The target was the Rap1a immunity protein domain-containing protein from Alcaligenaceae.

Target sequence: MMKKHITLLCQALASATVSAQQAPAATTTEKFVTTCANTANVAAQNFCHGYGQGVYETYLVTRHPKNAPDFICAQTATLTRQQHIDNFIKWSAAHPQFKQASASDTILRYLGETFPCKR

Starting nanobody, numbered sequentially along the chain: DVQLVESGGGLVQPGGSLRLSCVASGFKVKDWGTGWVRQAPGKGLEWVSYITFSGNTRYADSVEGRFAISRDNAKNTLYLQMNRLKPEDTAVYYCAKEYNGVLLAYQGLFKIAGQGTQVTVSS

In silico complex, binder last:
């Protein structure tokens, strides 16, 4: 969300801003899916790919063999990132209870359900 | 508001069985993951079992093969079937909804909302 910090800088604009308001709300599953579906918009596609990769890399660096064992065990190299995104969009449409949940959480649910570790 | 009401505890001899129930309100058990945690006398909380929104189950090593988690979506109720009970299973048992998403749930970290139900296994 970019607020229009623009208005507070009609002349000096650059300081963005930024705004020291409250933290931004998490991206919902619905908003993430809408962004990813905008295939003609390069900025939307870059966000979609970067967001998905950032979520997965954060999952990887928060694992611990005892206290946070893996729950996603598939080889991500068997599919491209775009294929994962396409599959996630289809999967999320079948799970509307997560529509307003954080996209990061829903992505990890998708990966854990689709690429499970041991039973 | 999420509310969880546990029942079904009691006194049982080693080797016996009990079935715990947990009636949920404020969310649907068919849509969200839920689980069981327990607290033995003088100890911290111990994760017992998790059932994902899609029905996949996980168990702590100490109970795998003996306990079975299940749910009845029409009654919005979670169950824990406990078989071949041991004195070490003595604890207050709590059911819980996944707290802040799937990362915490797979770590066995849940937020308790109910009063729990006492299970005592002794000769």
């Amino acid at each position: 969300m970019m607020k229009k910090h623009i208005t507070l800088l009609c002349q000096a604009l650059a300081s963005a801003t930024v705004s020291a308001q409250q933290a931004p709300a998490a991206t919902t599953t619905e908003k993430f899916v809408t962004t990813c579906a905008n295939t003609a918009n390069v900025a939307a596609q870059n966000f979609c790919h970067g967001y998905g990769q950032g979520v997965y890399e954060t999952y990887l660096v928060t694992r611990h063999p005892k206290n946070a064992p893996d729950f996603i065990c598939a080889q991500t190299a068997t599919l491209t990132r775009q294929q994962h995104i396409d599959n996630f969009i289809k999967w999320s449409a079948a799970h509307p209870q997560f529509k307003q949940a954080s996209a990061s959480d829903t992505i990890l649910r998708y990966l854990g359900e689709t690429f499970p570790c041991k039973r | 508001d999420v509310q969880l009401v546990e029942s079904g505890g009691g006194l049982v001899q080693p080797g016996g069985s009990l079935r715990l129930s947990c009636v949920a309100s404020g969310f649907k058990v068919k849509d969200w993951g839920t689980g069981w945690v327990r607290q033995a006398p003088g100890k911290g909380l111990e994760w017992v079992s998790y059932i994902t929104f899609s029905g996949n189950t996980r168990y702590a090593d100490s109970v795998e093969g003996r306990f079975a988690i299940s749910r009845d979506n029409a009654k919005n109720t979670l169950y824990l079937q406990m078989n071949r009970l041991k004195p070490e299973d003595t604890a207050v048992y709590y059911c819980a909804k996944e707290y802040n998403g799937v990362l915490l749930a797979y770590q066995g970290l849940f937020k308790i909302a109910g009063q729990g139900t006492q299970v005592t296994v002794s000769s």

All structures and binding outcomes described here were predicted by computer, not measured.

## Trial 1: E98H

The substitution E98H scored far below the starting design, which remained the parent sequence. Binder Glu98, at the base of the CDR3 loop, had formed a salt bridge with Arg109 on a target helix. With histidine, the binder could not be placed reliably. Histidine carries no negative charge to pair with arginine, which probably explains the drop.

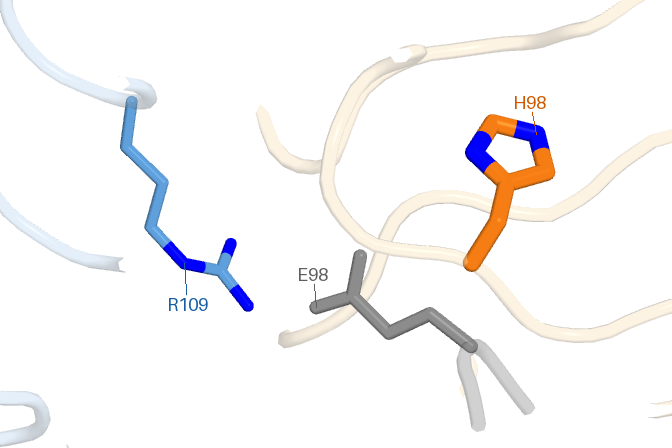
E98H beside target Arg109, with the old side chain in gray, the new one in orange and the target in blue. The close-ups each come from a single predicted structure, whose polar contacts are dashed; the discussion ignores those that don't recur across predictions.

## Trial 2: F53E and V102K

Together, F53E and V102K were expected to reduce affinity sharply, and both were discarded. Binder Phe53, in CDR2, had rested against target Trp91, His95, Phe98 and Glu113. Binder Val102, in CDR3, had touched target Phe71, Leu108 and Arg109 and made a backbone hydrogen bond to Asp105. No dependable complex emerged for the variant. Burying charges against largely nonpolar surfaces is usually costly, but either substitution could have been responsible.

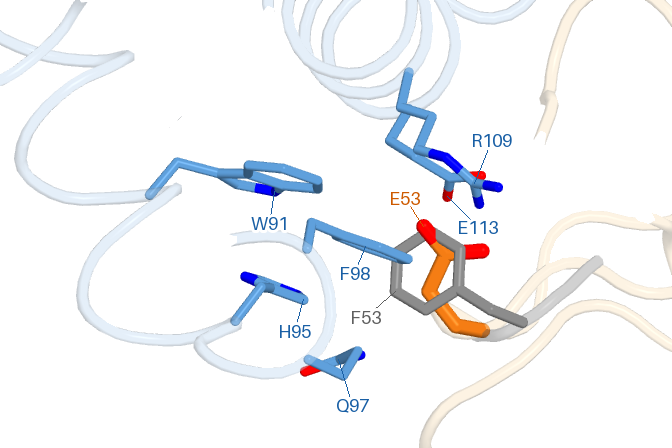
F53E among target Trp91, His95, Gln97, Phe98, Arg109 and Glu113.

## Trial 3: F53I and L103V

The variant carrying F53I and L103V scored above the parent sequence and replaced it. Binder Ile53 kept contact with target Trp91, Phe98 and Glu113, gave up His95 and added a backbone hydrogen bond to Glu113. In CDR3, the shorter Val103 still reached target Phe71 but no longer Leu108, while binder Val102 lost contact with Phe71.

Binder Asp31 and Ser54 gained backbone hydrogen bonds to target Gln97 and Glu113, respectively, and binder Asn56 settled against target Pro116. CDR2 may have seated more closely, although the two substitutions' effects could not be separated.

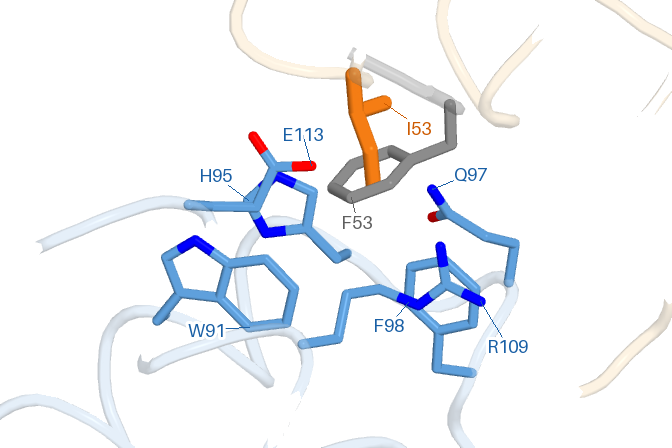
F53I among target Trp91, His95, Gln97, Phe98, Arg109 and Glu113.

## Trial 4: V29I and Y106W

Reduced affinity was expected from V29I with Y106W, so neither was kept. Binder position 29, in CDR1, had no consistent target contact with either side chain. Binder Trp106 lay against target Phe71 as tyrosine had, and binder Val102 regained its contact there. These contacts did not explain the decline.

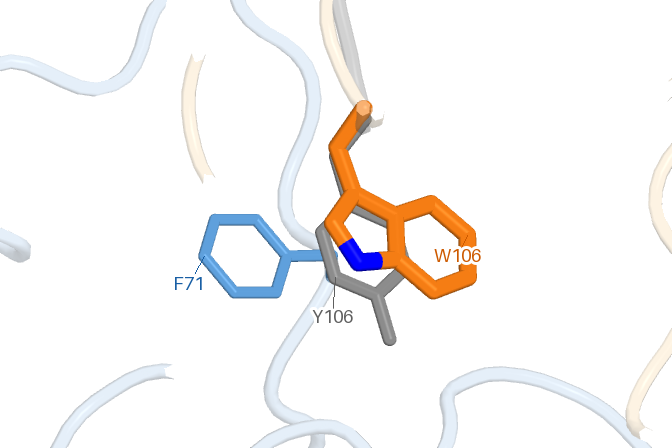
Y106W beside target Phe71, with the old binder superimposed on the new pose.

## Trial 5: E98S

E98S scored far below the parent sequence and was dropped. The salt bridge to target Arg109 was gone, and the binder's placement became uncertain. Serine can form hydrogen bonds, but it offers neither the reach nor the charge of glutamate.

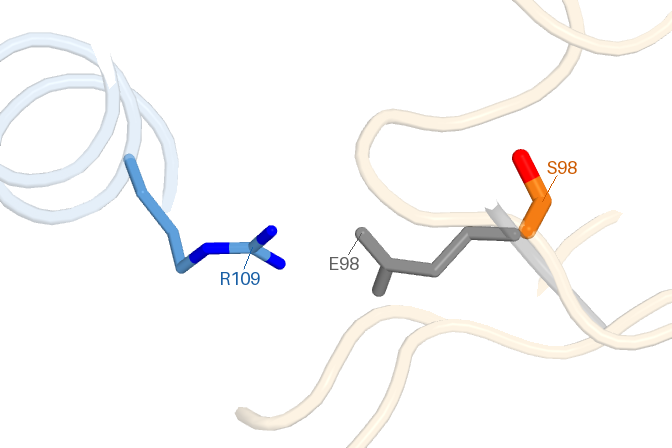
E98S near target Arg109, with the variant superimposed on the earlier pose.

## Trial 6: I53N

I53N was expected to reduce affinity, and isoleucine stayed. Binder Asn53 touched only target Phe98, losing the contacts with Trp91 and Glu113. Binder Ser54 also lost its backbone hydrogen bond to target Glu113, while binder Asn56 traded its contact with target Pro116 for a hydrogen bond to Glu113. Since asparagine is polar and not much smaller than isoleucine, the result suggested that this patch preferred a hydrophobic partner.

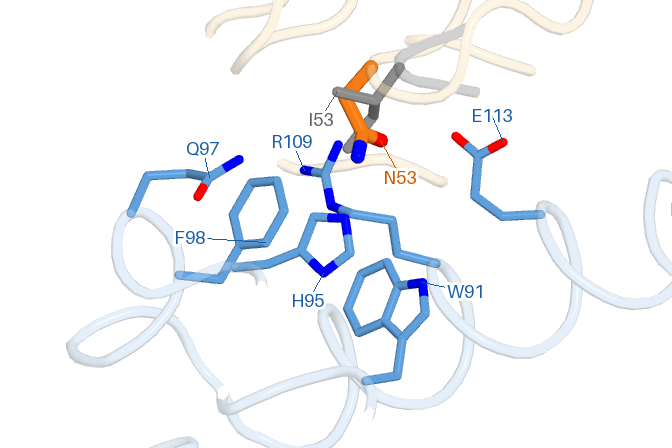
I53N among target Trp91, His95, Gln97, Phe98, Arg109 and Glu113.

## Trial 7: I53Y and S54H

With I53Y and S54H, the design scored far below the parent sequence and was set aside. Binder Ser54 had hydrogen-bonded to target Glu113 through both backbone and side chain, next to the hydrophobic contacts of binder Ile53. The variant yielded no trustworthy arrangement. Two larger rings may have crowded this part of CDR2, but neither was tested alone.

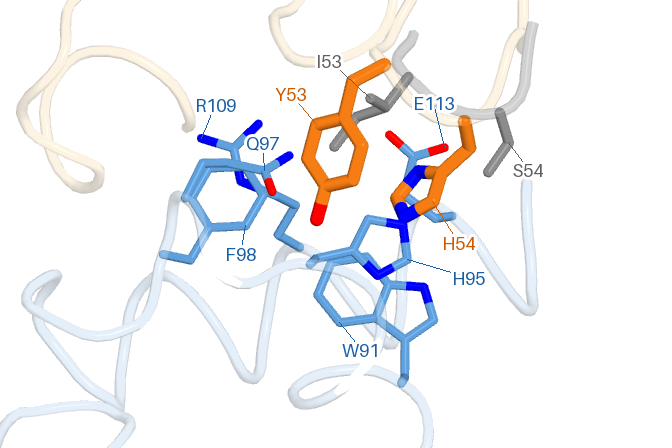
I53Y and S54H superimposed on the earlier pose, near target Trp91, His95, Gln97, Phe98, Arg109 and Glu113.

## Trial 8: E98W

A large reduction in affinity was expected for E98W, which was not retained. A bulky, neutral indole replaced the carboxylate that had paired with target Arg109, and no reliable complex was predicted. Size may have contributed, but small serine had also fared badly, pointing to the missing charge.

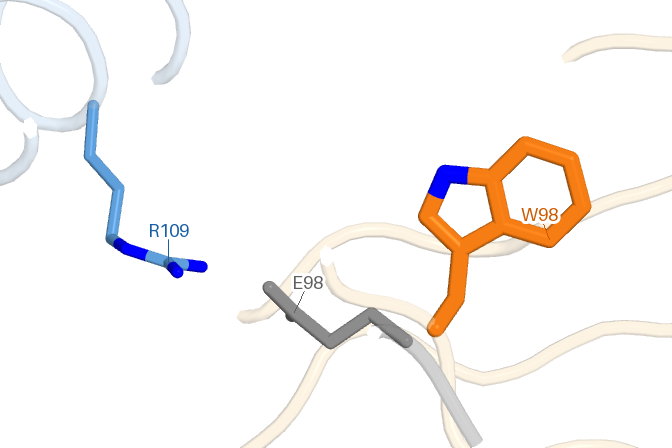
E98W near target Arg109, with the variant superimposed on the earlier pose.

## Trial 9: E98Q

E98Q scored far below the parent sequence, so glutamate remained. Binder Gln98 made a hydrogen bond to target Arg109 in place of the salt bridge, and the nanobody shifted. Binder Arg58 gained a hydrogen bond to the backbone of target Cys117, binder Tyr99 a backbone hydrogen bond to target Arg109, and binder Val102 a contact with target Phe71. Binder Gln107 came away from target Ala68.

Glutamine has nearly the shape of glutamate without its charge, making this the clearest sign that charge mattered here. The added contacts did not compensate.

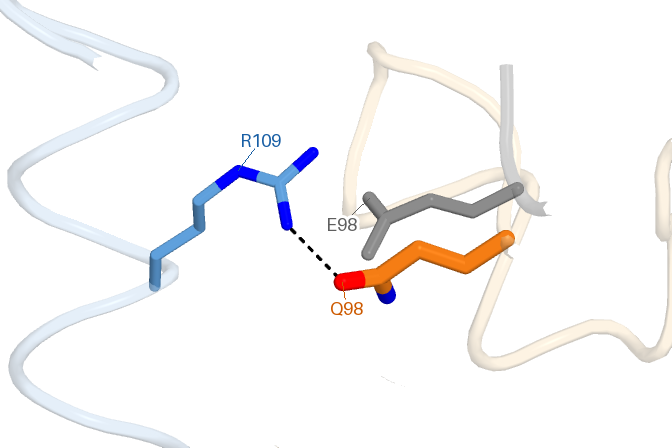
E98Q beside target Arg109.

## Trial 10: Y106G

Y106G was expected to reduce affinity greatly and was rejected. The ring of binder Tyr106, in CDR3, had leaned on Phe71 in a target loop, whereas glycine hardly reached it. Lost aromatic packing was the likely cause, perhaps compounded by a more flexible CDR3.

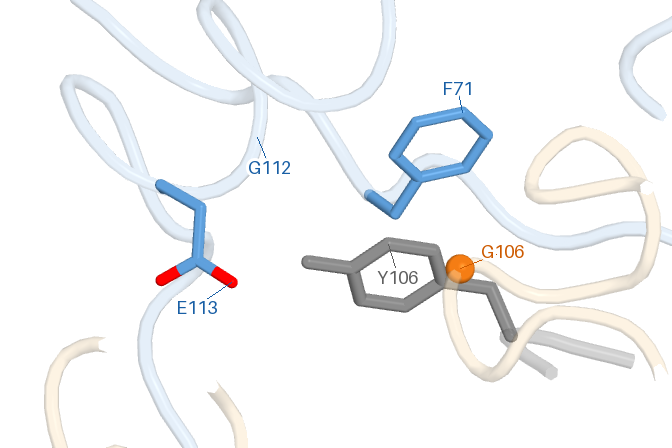
Y106G with target Phe71, Gly112 and Glu113.

## Trial 11: Y59L

Y59L scored above the parent sequence and was carried forward. Binder Tyr59, just past CDR2, had only grazed target Arg119, and leucine made no persistent contact with the target. The gain had no evident explanation at the interface, although an indirect effect on the neighboring loop was possible.

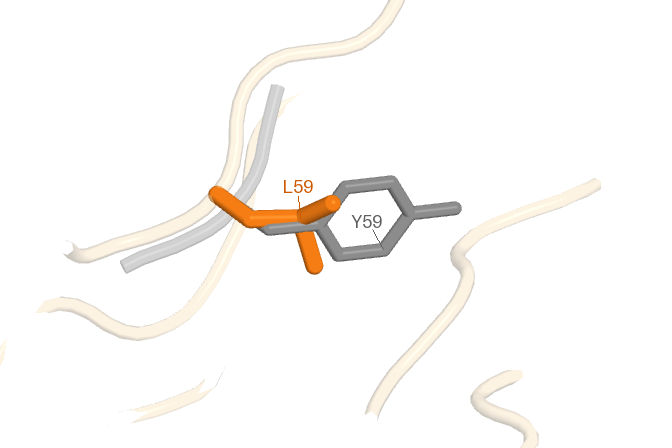
Y59L, with no target residue close enough to be drawn.

## Trial 12: D31S and R58N

The combination of D31S and R58N scored below the parent sequence, which stayed unchanged. In CDR1, Ser31 preserved the backbone hydrogen bond to target Gln97 but lost the packing that aspartate had provided. Binder Arg58 had brushed target Pro69, Asp70 and Phe71, while its replacement only skimmed target Arg119. Binder Gln107 also lost contact with target Ala68. Sparser packing may have mattered, though neither substitution could be singled out.

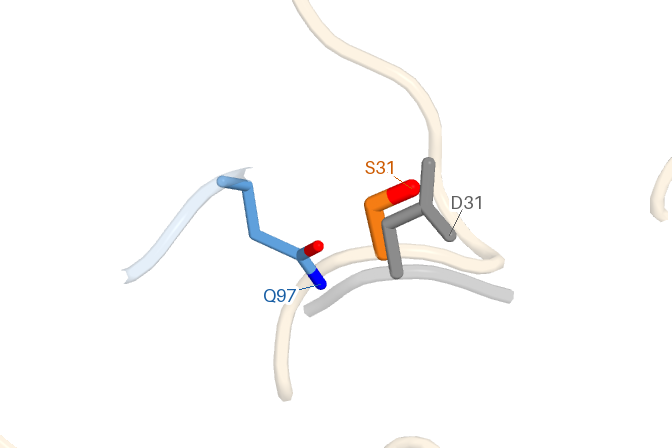
D31S beside target Gln97.

## Trial 13: G101S

G101S was expected to enhance affinity and became part of the parent sequence. Binder Gly101, in CDR3, had made only glancing contact with target Asp105 and Arg109. Serine added a hydrogen bond to Asp105, and this pairing of a small hydroxyl donor with a carboxylate plausibly accounted for the gain. Elsewhere, binder Ile53 packed more consistently against target Trp91 and Glu113, while binder Val103 lost contact with target Phe71.

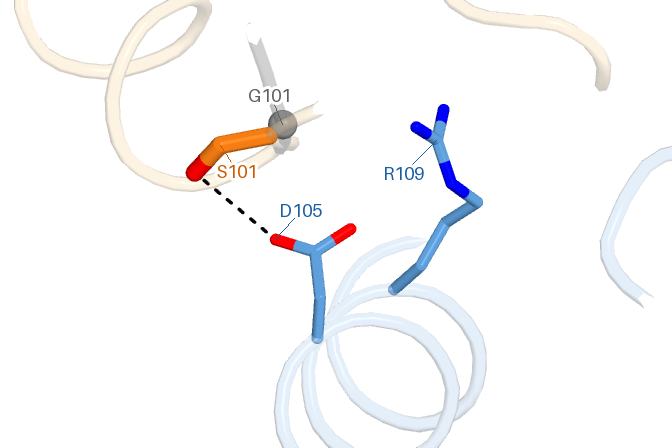
G101S with target Asp105 and Arg109.

## Trial 14: I53F

I53F scored about level with the parent sequence, and isoleucine was retained. Binder Phe53 reached target His95 as well as Trp91, Phe98 and Glu113, and binder Val102 and Val103 both regained target Phe71. In exchange, binder positions 53 and 54 lost their backbone hydrogen bonds to target Glu113, binder Asn56 left target Pro116, and binder Ser101 lost its bond to target Asp105.

The extra packing apparently balanced these losses. Both hydrophobic residues served in this background, which cautioned against crediting the gain in trial 3 to isoleucine alone.

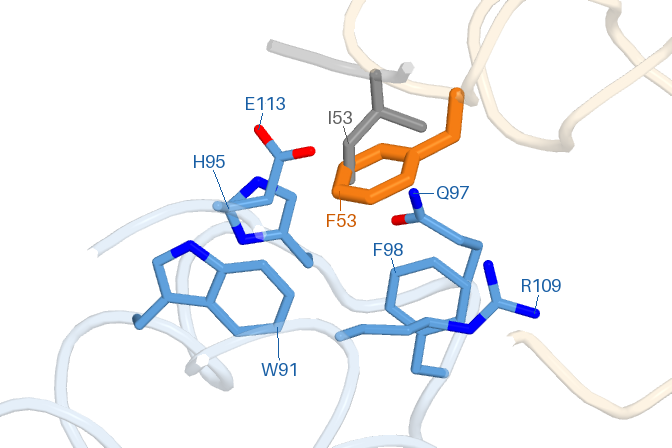
I53F among target Trp91, His95, Gln97, Phe98, Arg109 and Glu113.

## Trial 15: E98Y

For E98Y, a steep reduction in affinity was expected, and the substitution was discarded. Tyrosine's neutral hydroxyl could not reproduce the salt bridge with target Arg109, and the binder had no well-defined position. Like every other replacement tried for binder Glu98, it removed the negative charge.

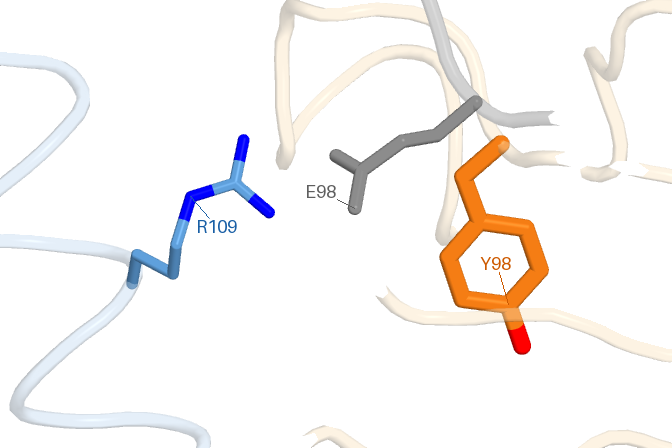
E98Y near target Arg109.

## Trial 16: Q107F

Q107F scored below the parent sequence and was not adopted. Binder Gln107, in CDR3, had sat against target Ala68, whereas phenylalanine made only faint contact with target Asn67. The rigid ring may have fitted this target loop less well than flexible, polar glutamine.

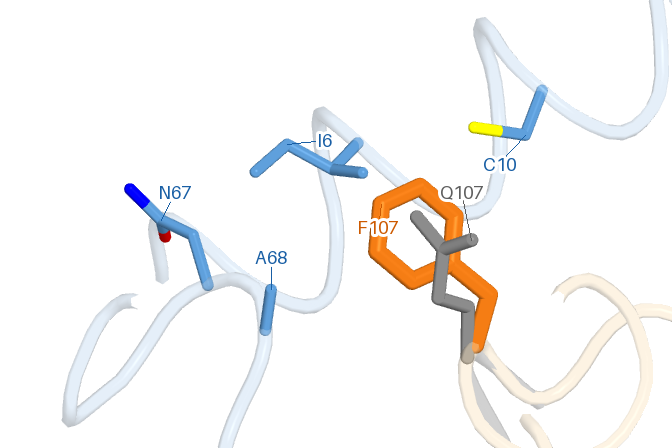
Q107F with target Ile6, Cys10, Asn67 and Ala68, the old binder superimposed on the new pose.

## The final design

The best design came from trial 13. It carried F53I, Y59L, G101S and L103V, scored far above the starting nanobody and had a confidently predicted interface.

Final sequence: DVQLVESGGGLVQPGGSLRLSCVASGFKVKDWGTGWVRQAPGKGLEWVSYITISGNTRLADSVEGRFAISRDNAKNTLYLQMNRLKPEDTAVYYCAKEYNSVVLAYQGLFKIAGQGTQVTVSS

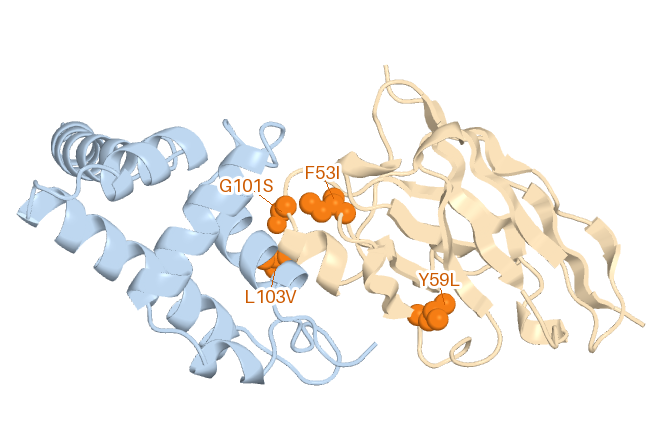
The whole final complex, with the target in pale blue, the binder in pale orange and side chains that differ from the start as orange spheres.

## What this target wants from a binder

Most consistently, the predictions favored a negative charge at binder position 98, where glutamate paired with target Arg109. Nearby, they favored a small hydrogen-bond donor, binder Ser101, facing target Asp105. Binder Val102 lay against target Asp105, Leu108 and Arg109, although it was never varied alone.

In CDR2, the predictions favored hydrophobic isoleucine or phenylalanine at position 53, against target Trp91 and Phe98. The small hydroxyl residues flanking it, binder Thr52 and Ser54, hydrogen-bonded to target Glu113, while binder Asp31 and Trp32 covered the target loop at Gln97 and Phe98. At binder position 106, tyrosine was preferred against target Phe71, with tryptophan worse and glycine far worse. Binder Gln107 was favored beside target Ala68, and binder Leu59 helped for reasons the contacts did not reveal.

The predictions argued against neutralizing binder position 98, removing the ring at 106, or placing asparagine at 53 or phenylalanine at 107. On the evidence of paired substitutions only, they also disfavored charges at 53 and 102, and adjacent bulky rings at 53 and 54.